# A nanobody against a LytTR-type domain

The target, an HTH LytTR-type domain-containing protein from Bacteroidota: MTAITNTIRGEKPILPHPGCRSKITLPTTEGLRFERVATICYLEAAGNYTFLHFRDGTRLLVCRTLQELQDRLAAPHCFLRIHRSTVINLDYLDRYVRGKGGYVILEGGTSLAVANSRRPAFLEHLERYFR

The starting nanobody (VHH): EVQLVESGGGLVQAGGSLGLSCSASGLTFSDYSMGWYRQAPGKQREFVARILRGGFSFYADTVKGRFTISRDNAKNTVYLQMNSLKPEDTAVYYCSSKYGGRILYWGQGTLVTVSS

Backbone model:
């Protein structure tokens, strides 16, 4: 009891997102945007650019490729590539639906496909992330 | 102040069932994934089960098919239903909350003893 109380219980936590930077600089056609990483739900490729989808339902077109943004986020355990065109933030995962062409459902109801070839590694990653 | 409070522990015979609850206060419960861990005497704390914000669940191999985790966001409560209990399930069971990949809060624990 005492040891647990001294480490975690009853104290406000230090709340870094593990391995995640708190903010990211995003180049757009209208200039630089600064956004909190924790509010990003998923990334969607748009040719040479990328849409970032936020918790509030808004999106932002960013003048970088999906891979470049994933590298800048530097949080591969939180932001996981599930399709060649899609990276999700695992903190917003609500459900995984099995079946032909399995897909995830994120907070807010967004449905995103998991590429068949990525499915085994995806499921292993979920177990490690949420363990 | 965030508090996680486990309840429902006790003595049960092998083959029996027991339900655990964990009530959370001082946090926005629906923003967290919730989990159960356990620690037997002389052993390391081990993962039992976790439930995501939207209800997706993961289990340790040793409890799959016997234990069920669930949550009620309206009551700020996570549950662990334990069926087909074995003596090796004897442990102190801890509730946890997780945001991102990091456990932020722990409960005080509740003792489960499974007699043969």
């Amino acid at each position: 009891m005492t040891a647990i109380t001294n480490t975690i219980r009853g104290e406000k936590p230090i709340l870094p997102h593990p391995g995640c930077r708190s903010k990211i600089t995003l180049p757009t056609t209208e200039g630089l945007r600064f956004e909190r990483v924790a509010t990003i739900c998923y990334l969607e490729a748009a040719g040479n650019y990328t849409f970032l989808h936020f918790r509030d339902g808004t999106r932002l077109l960013v003048c970088r490729t999906l891979q470049e943004l994933q590298d800048r986020l530097a949080a591969p355990h939180c932001f996981l590539r599930i399709h060649r065109s899609t990276v999700i933030n695992l903190d917003y995962l609500d459900r995984y639906v099995r079946g032909k062409g399995g897909y995830v459902i994120l907070e807010g109801g967004t449905s995103l496909a998991v590429a068949n070839s990525r499915r085994p590694a995806f499921l292993e990653h979920l177990e490690r992330y949420f363990r | 102040e965030v508090q996680l409070v486990e309840s429902g522990g006790g003595l049960v015979q092998a083959g029996g069932s027991l339900g655990l609850s964990c009530s959370a206060s001082g946090l926005t419960f629906s923003d967290y994934s919730m989990g159960w861990y356990r620690q037997a005497p002389g052993k390391q704390r081990e993962f039992v089960a976790r439930i995501l914000r939207g209800g997706f669940s993961f289990y340790a191999d040793t409890v799959k098919g016997r234990f069920t985790i669930s949550r009620d966001n309206a009551k700020n409560t996570v549950y662990l239903q334990m069926n087909s209990l074995k003596p090796e399930d004897t442990a102190v069971y801890y509730c946890s909350s997780k945001y991102g990949g990091r456990i932020l809060y722990w409960g005080q624990g509740t003792l489960v003893t499974v007699s043969s």

The site spans the target's N-terminal loop, Arg55, Asp91 to Tyr96, Glu107 and the C-terminal stretch from Leu126 to Arg131. Numbering is sequential along each chain and follows no antibody scheme.

All structures and binding effects here are computed rather than measured. Each mutant is built on the baseline, the best design so far, and compared with it. Only swaps from favored mutants carry forward.

## CDR2 and CDR3 at the target's C-terminal end

What does Leu52Tyr do in the binder's CDR2?

The calculation disfavors it. Leu52 rests against target Leu93 and Phe130, whereas the mutant cannot be placed reliably. A larger ring with a polar hydroxyl may fit this hydrophobic spot poorly.

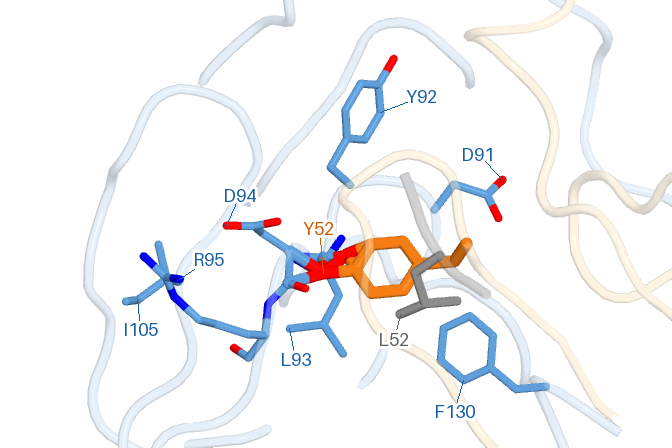
Leu52Tyr with target Leu93 and Phe130, the old side chain in gray, the new in orange and the target's residues in blue. Throughout, dashed lines are the polar contacts of just the one model drawn; some don't hold up in repeat predictions, and the text doesn't count them.

How does Gly101Leu fare in CDR3?

This mutant is disfavored. The backbone of Gly101 hydrogen-bonds to target Tyr129, and with leucine no dependable complex emerges. The branched hydrophobic side chain may crowd the site or alter the loop's shape.

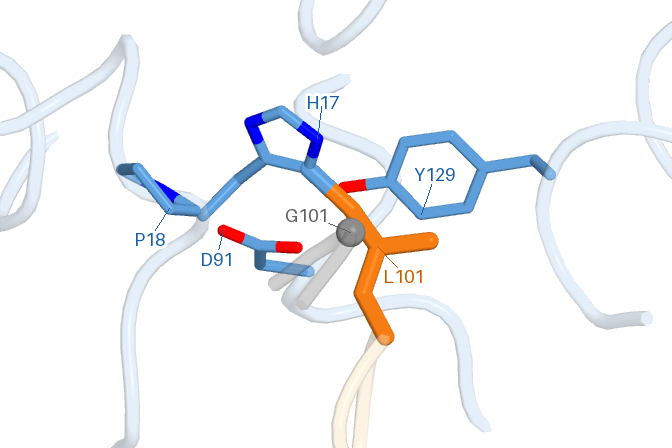
Gly101Leu with target His17, Asp91 and Tyr129.

What follows from Lys98Trp, also in CDR3?

The calculation favors it, making it the baseline. Lysine's hydrogen bonds to the backbone of target Tyr129 and Arg131 give way to tryptophan packing against Tyr129 and Phe130. A broad ring plausibly suits these aromatic neighbours. The binder also shifts, and its Asp31 loses a salt bridge to target Arg55.

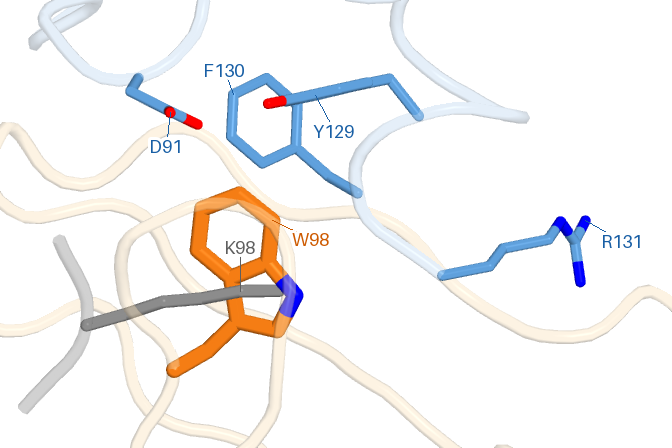
Lys98Trp with target Tyr129, Phe130 and Arg131.

## CDR2 and CDR1 near the target's N-terminal loop

What happens when CDR2 takes Leu52Phe and Arg53Tyr together?

The pair is strongly disfavored. In the baseline, Leu52 meets target Leu93 and Phe130, while Arg53 forms salt bridges with target Asp94 and Glu107. The mutant's placement is uncertain. Lost charge pairing, crowding at position 52 or both could be responsible.

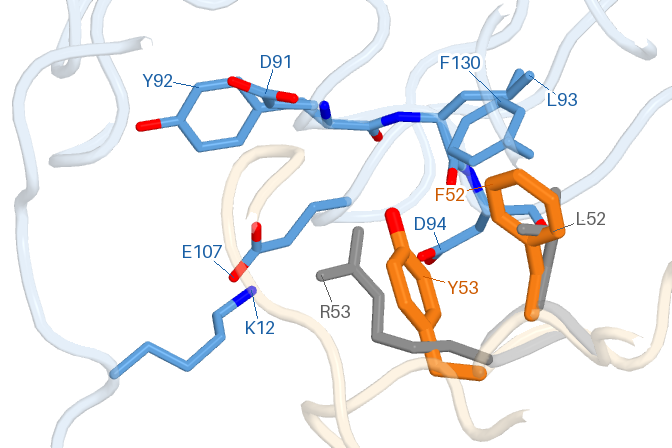
Leu52Phe and Arg53Tyr, overlaid on the baseline pose, with target Leu93, Asp94, Glu107 and Phe130.

How does the CDR1 swap Tyr32Ala compare?

It is heavily disfavored by the calculation. Tyr32 lies against target Lys12, and the alanine mutant finds no convincing binding mode. The ring may matter for that contact or for supporting the binder's own loops.

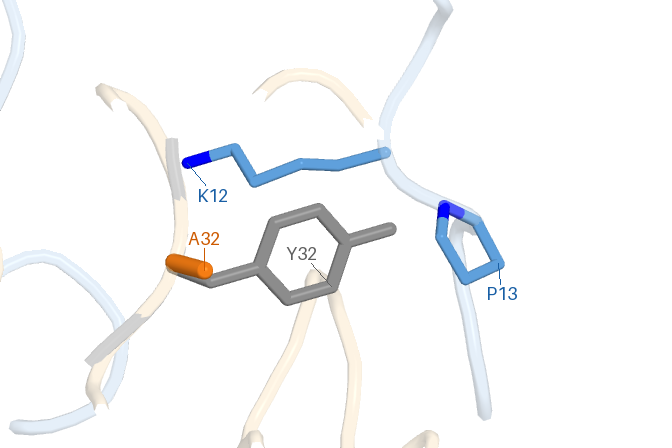
Tyr32Ala, overlaid on the baseline pose, with target Lys12 and Pro13.

## The CDR3 tip and CDR2

What is the effect of Gly101Met in CDR3?

The calculation strongly disfavors it. The Gly101 backbone now hydrogen-bonds to target Asp91, but methionine leaves the complex ill-defined. Together with the leucine result, this suggests that bulky hydrophobic side chains fit badly here.

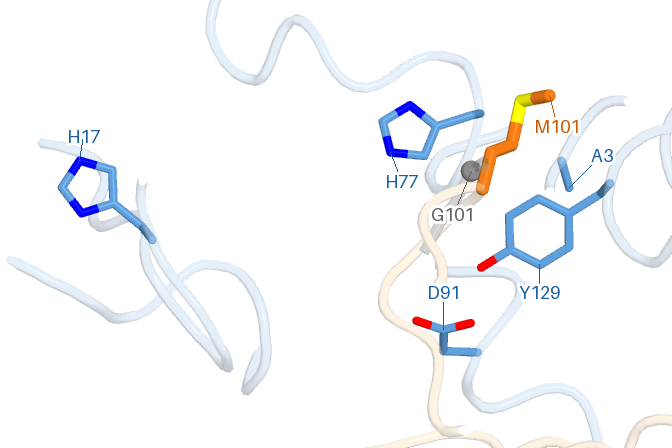
Gly101Met with target His17, Asp91 and Tyr129.

What about Gly54Lys in CDR2 with Gly100Tyr in CDR3?

This mutant is favored, and both swaps join the baseline. As the pose adjusts, position 54 trades a backbone hydrogen bond with target Asp94 for packing against it. Gly100 only grazes the target, whereas Tyr100 nestles against target Leu15, Arg55, Asp91 and Tyr92 and hydrogen-bonds to Arg55 and Glu107. A ring with a polar tip seems well matched to that mixed surface, although the two swaps' contributions cannot be separated.

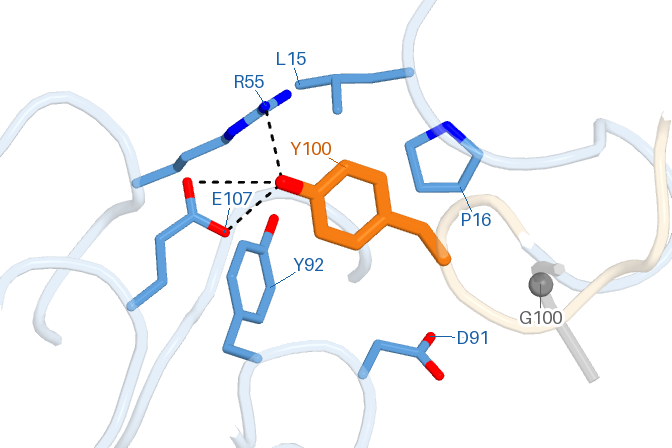
Gly100Tyr with target Leu15, Arg55, Asp91, Tyr92 and Glu107.

How do Tyr100Gly and Ile103Val fare together in CDR3?

They are strongly disfavored, and the model offers no trustworthy arrangement. Glycine removes the ring and hydroxyl that engage target Arg55, Tyr92 and Glu107. Ile103 merely brushes target Asn6, and valine is chemically similar, so losing tyrosine is the likelier cause.

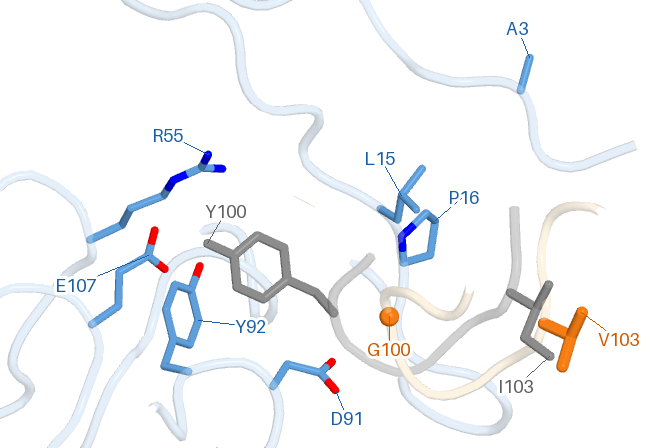
Tyr100Gly and Ile103Val with target Arg55, Tyr92 and Glu107.

What comes of Arg50Phe in CDR2 plus Gly101Leu in CDR3?

The calculation disfavors them by a wide margin. Arg50 leans on target Phe130 and hydrogen-bonds to its backbone, while Gly101 bonds to target Asp91. The mutant has no reliable placement. Phenylalanine's side chain cannot supply arginine's bond, but Gly101Leu is already disfavored alone in an earlier background, so the blame is unclear.

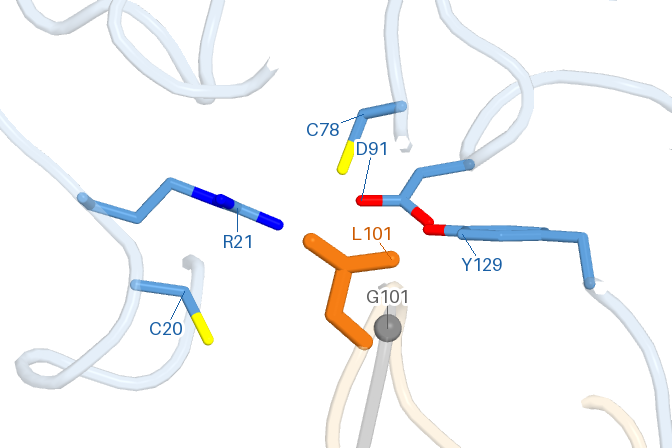
Gly101Leu, overlaid on the baseline pose, with target Asp91 and Tyr129.

## The flanks of CDR2 and CDR3

Where does the CDR2 swap Phe56Leu lead?

It is favored by the calculation and carried forward. Phe56 lies on target Arg95 and Tyr96, whereas Leu56, in a shifted pose, meets target Leu93. The smaller aliphatic side chain may settle more easily into the hydrophobic patch that binder Leu52 also touches.

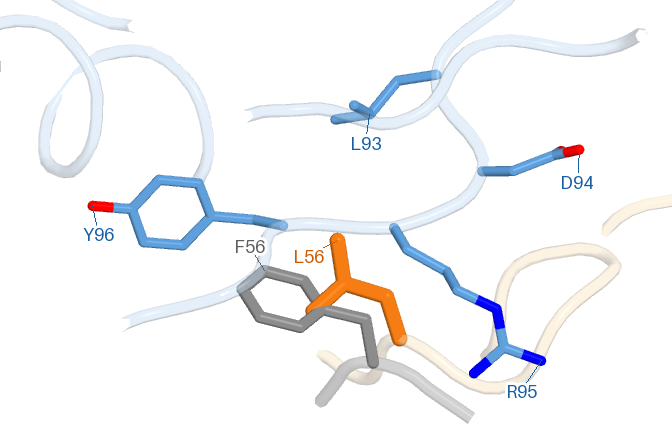
Phe56Leu with target Leu93, Arg95 and Tyr96.

What do Tyr99Asp and Tyr105His do in CDR3?

The mutant is strongly disfavored. Tyr99 only skims target Arg55, and neither Tyr105 nor the replacements contact the target consistently, so direct contacts do not explain the result. The effect may be indirect: the binder moves, breaking its Arg53 salt bridge to target Asp94 and pulling its Lys54 and Phe58 off target Arg95 and Glu127, respectively.

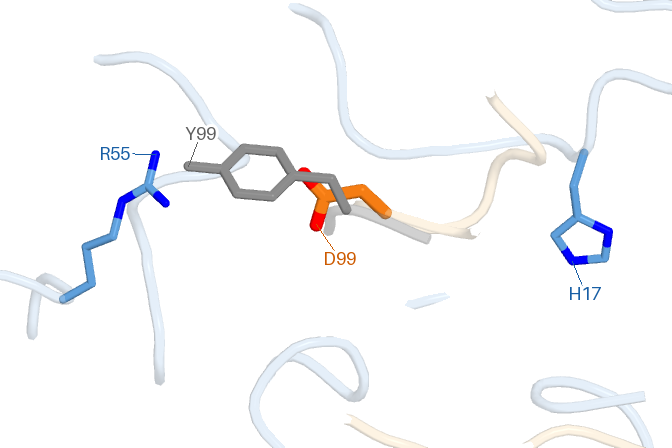
Tyr99Asp with target His17 and Arg55.

How does Arg50Leu in CDR2 combine with Leu104Pro in CDR3?

The calculation heavily disfavors the combination, and no clear docking emerges. Leucine cannot reproduce the Arg50 hydrogen bond to the backbone of target Phe130. Leu104 makes only glancing contact with target Pro13 and Leu15, but proline could distort the CDR3 backbone. Either swap may be at fault.

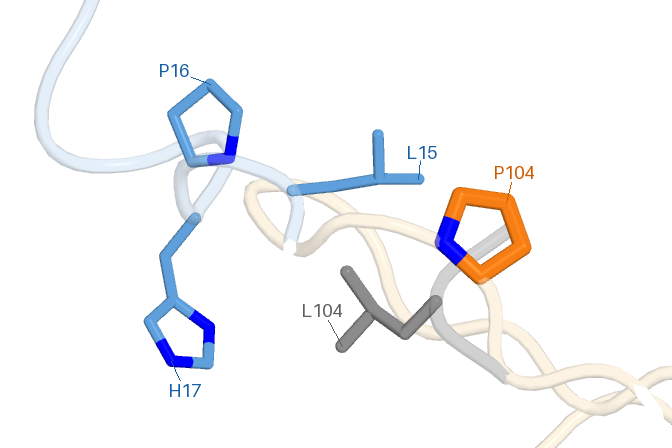
Leu104Pro, overlaid on the baseline pose, with target Leu15, Pro16 and His17.

## Around target Asp91, Tyr129 and Phe130

What results from Asp31Ser in CDR1 with Gly101Asn in CDR3?

The pair is favored and enters the baseline. Neither residue at position 31 holds a lasting target contact. Position 101 exchanges its backbone bond to target Asp91 for packing and a hydrogen bond with target Tyr129. The pose shifts, costing binder Arg50 its bond to target Phe130 and binder Trp98 its packing against target Tyr129. A compact, neutral amide may fit where leucine and methionine do not, though Ser31 could also contribute.

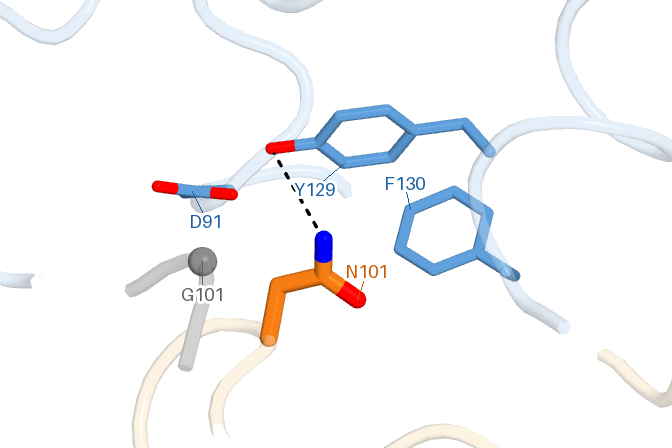
Gly101Asn with target Asp91, Tyr129 and Phe130.

What does Leu52Ala do in CDR2?

It is strongly disfavored. Alanine removes most of the side chain touching target Leu93 and Phe130, and the complex becomes uncertain. Since tyrosine is also disfavored here, the spot appears to prefer leucine's size and shape.

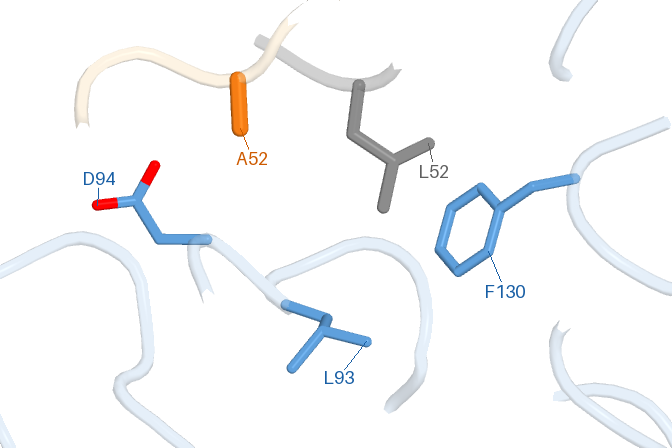
Leu52Ala with target Leu93, Asp94 and Phe130.

How does Asn101Asp fare in CDR3?

The calculation sharply disfavors it. Asn101 engages target Tyr129, but in the shifted mutant Asp101 instead touches target His17, hydrogen-bonds to its backbone and lies close to target Asp91. The two side chains are similar in size, so charge repulsion and the lost tyrosine contact are plausible causes.

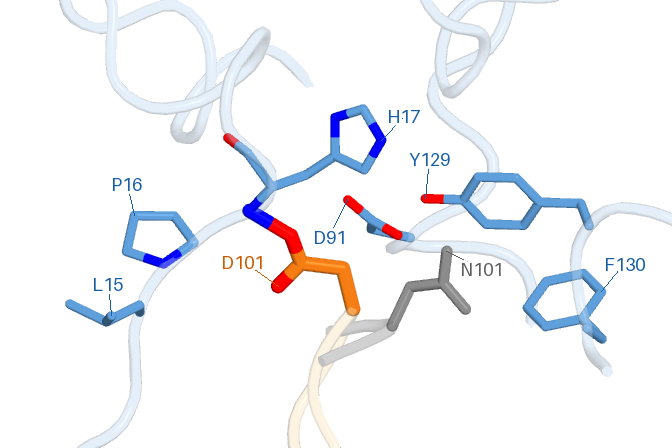
Asn101Asp with target His17, Asp91 and Tyr129.

What happens with Lys54Arg in CDR2 and Tyr100Asn in CDR3?

This mutant is strongly disfavored. Although the pose moves, Arg54 keeps lysine's contacts with target Asp94 and Arg95. Asn100 touches only target Asp91, losing tyrosine's wider packing and its hydrogen bonds to target Arg55 and Glu107. That points to position 100 without isolating it.

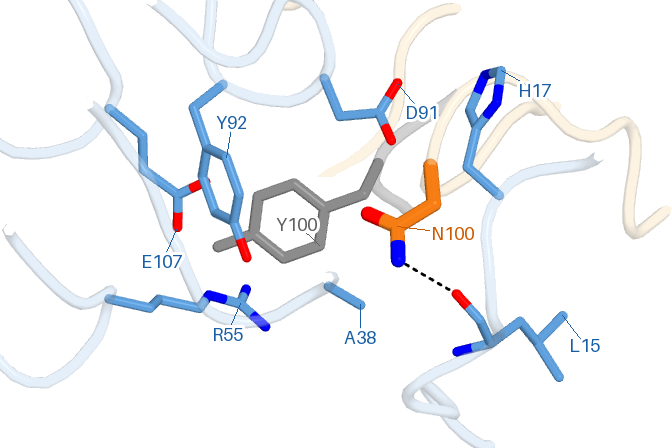
Tyr100Asn with target Arg55, Asp91, Tyr92 and Glu107.

## The whole interface

The best design overall: EVQLVESGGGLVQAGGSLGLSCSASGLTFSSYSMGWYRQAPGKQREFVARILRKGLSFYADTVKGRFTISRDNAKNTVYLQMNSLKPEDTAVYYCSSWYYNRILYWGQGTLVTVSS

It carries Asp31Ser, Gly54Lys, Phe56Leu, Lys98Trp, Gly100Tyr and Gly101Asn. The calculation favors it greatly over the start and models its interface with confidence.

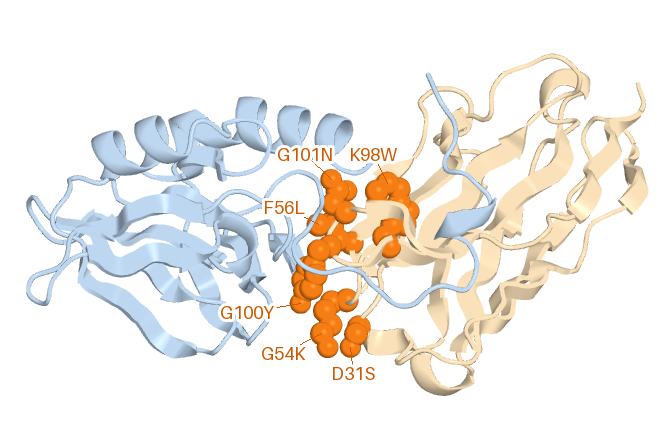
The final complex, with the target pale blue, the binder pale orange and side chains that differ from the start as orange spheres.

In CDR2, the predictions favor hydrophobic packing bordered by positive charge. Leu52 and Leu56 meet target Leu93, while Arg50, Leu52 and Phe58 gather around target Phe130. Arg53 pairs with target Asp94 and Glu107, and Lys54 lies along target Asp94 and Arg95. From the framework, Lys64 adds a salt bridge to target Glu127.

In CDR3, they favor tryptophan at 98, which ends up against target Arg131. Tyrosine appears to suit position 100, reaching target Arg55 and Glu107, and neutral asparagine suits 101, beside target Tyr129.

The predictions argue against enlarging or shrinking binder Leu52, placing hydrophobic bulk or negative charge at 101, and stripping the ring from Tyr32. Paired swaps also suggest caution in replacing binder Arg50, Arg53 or Tyr100, and even Tyr99 and Tyr105, which make little direct contact.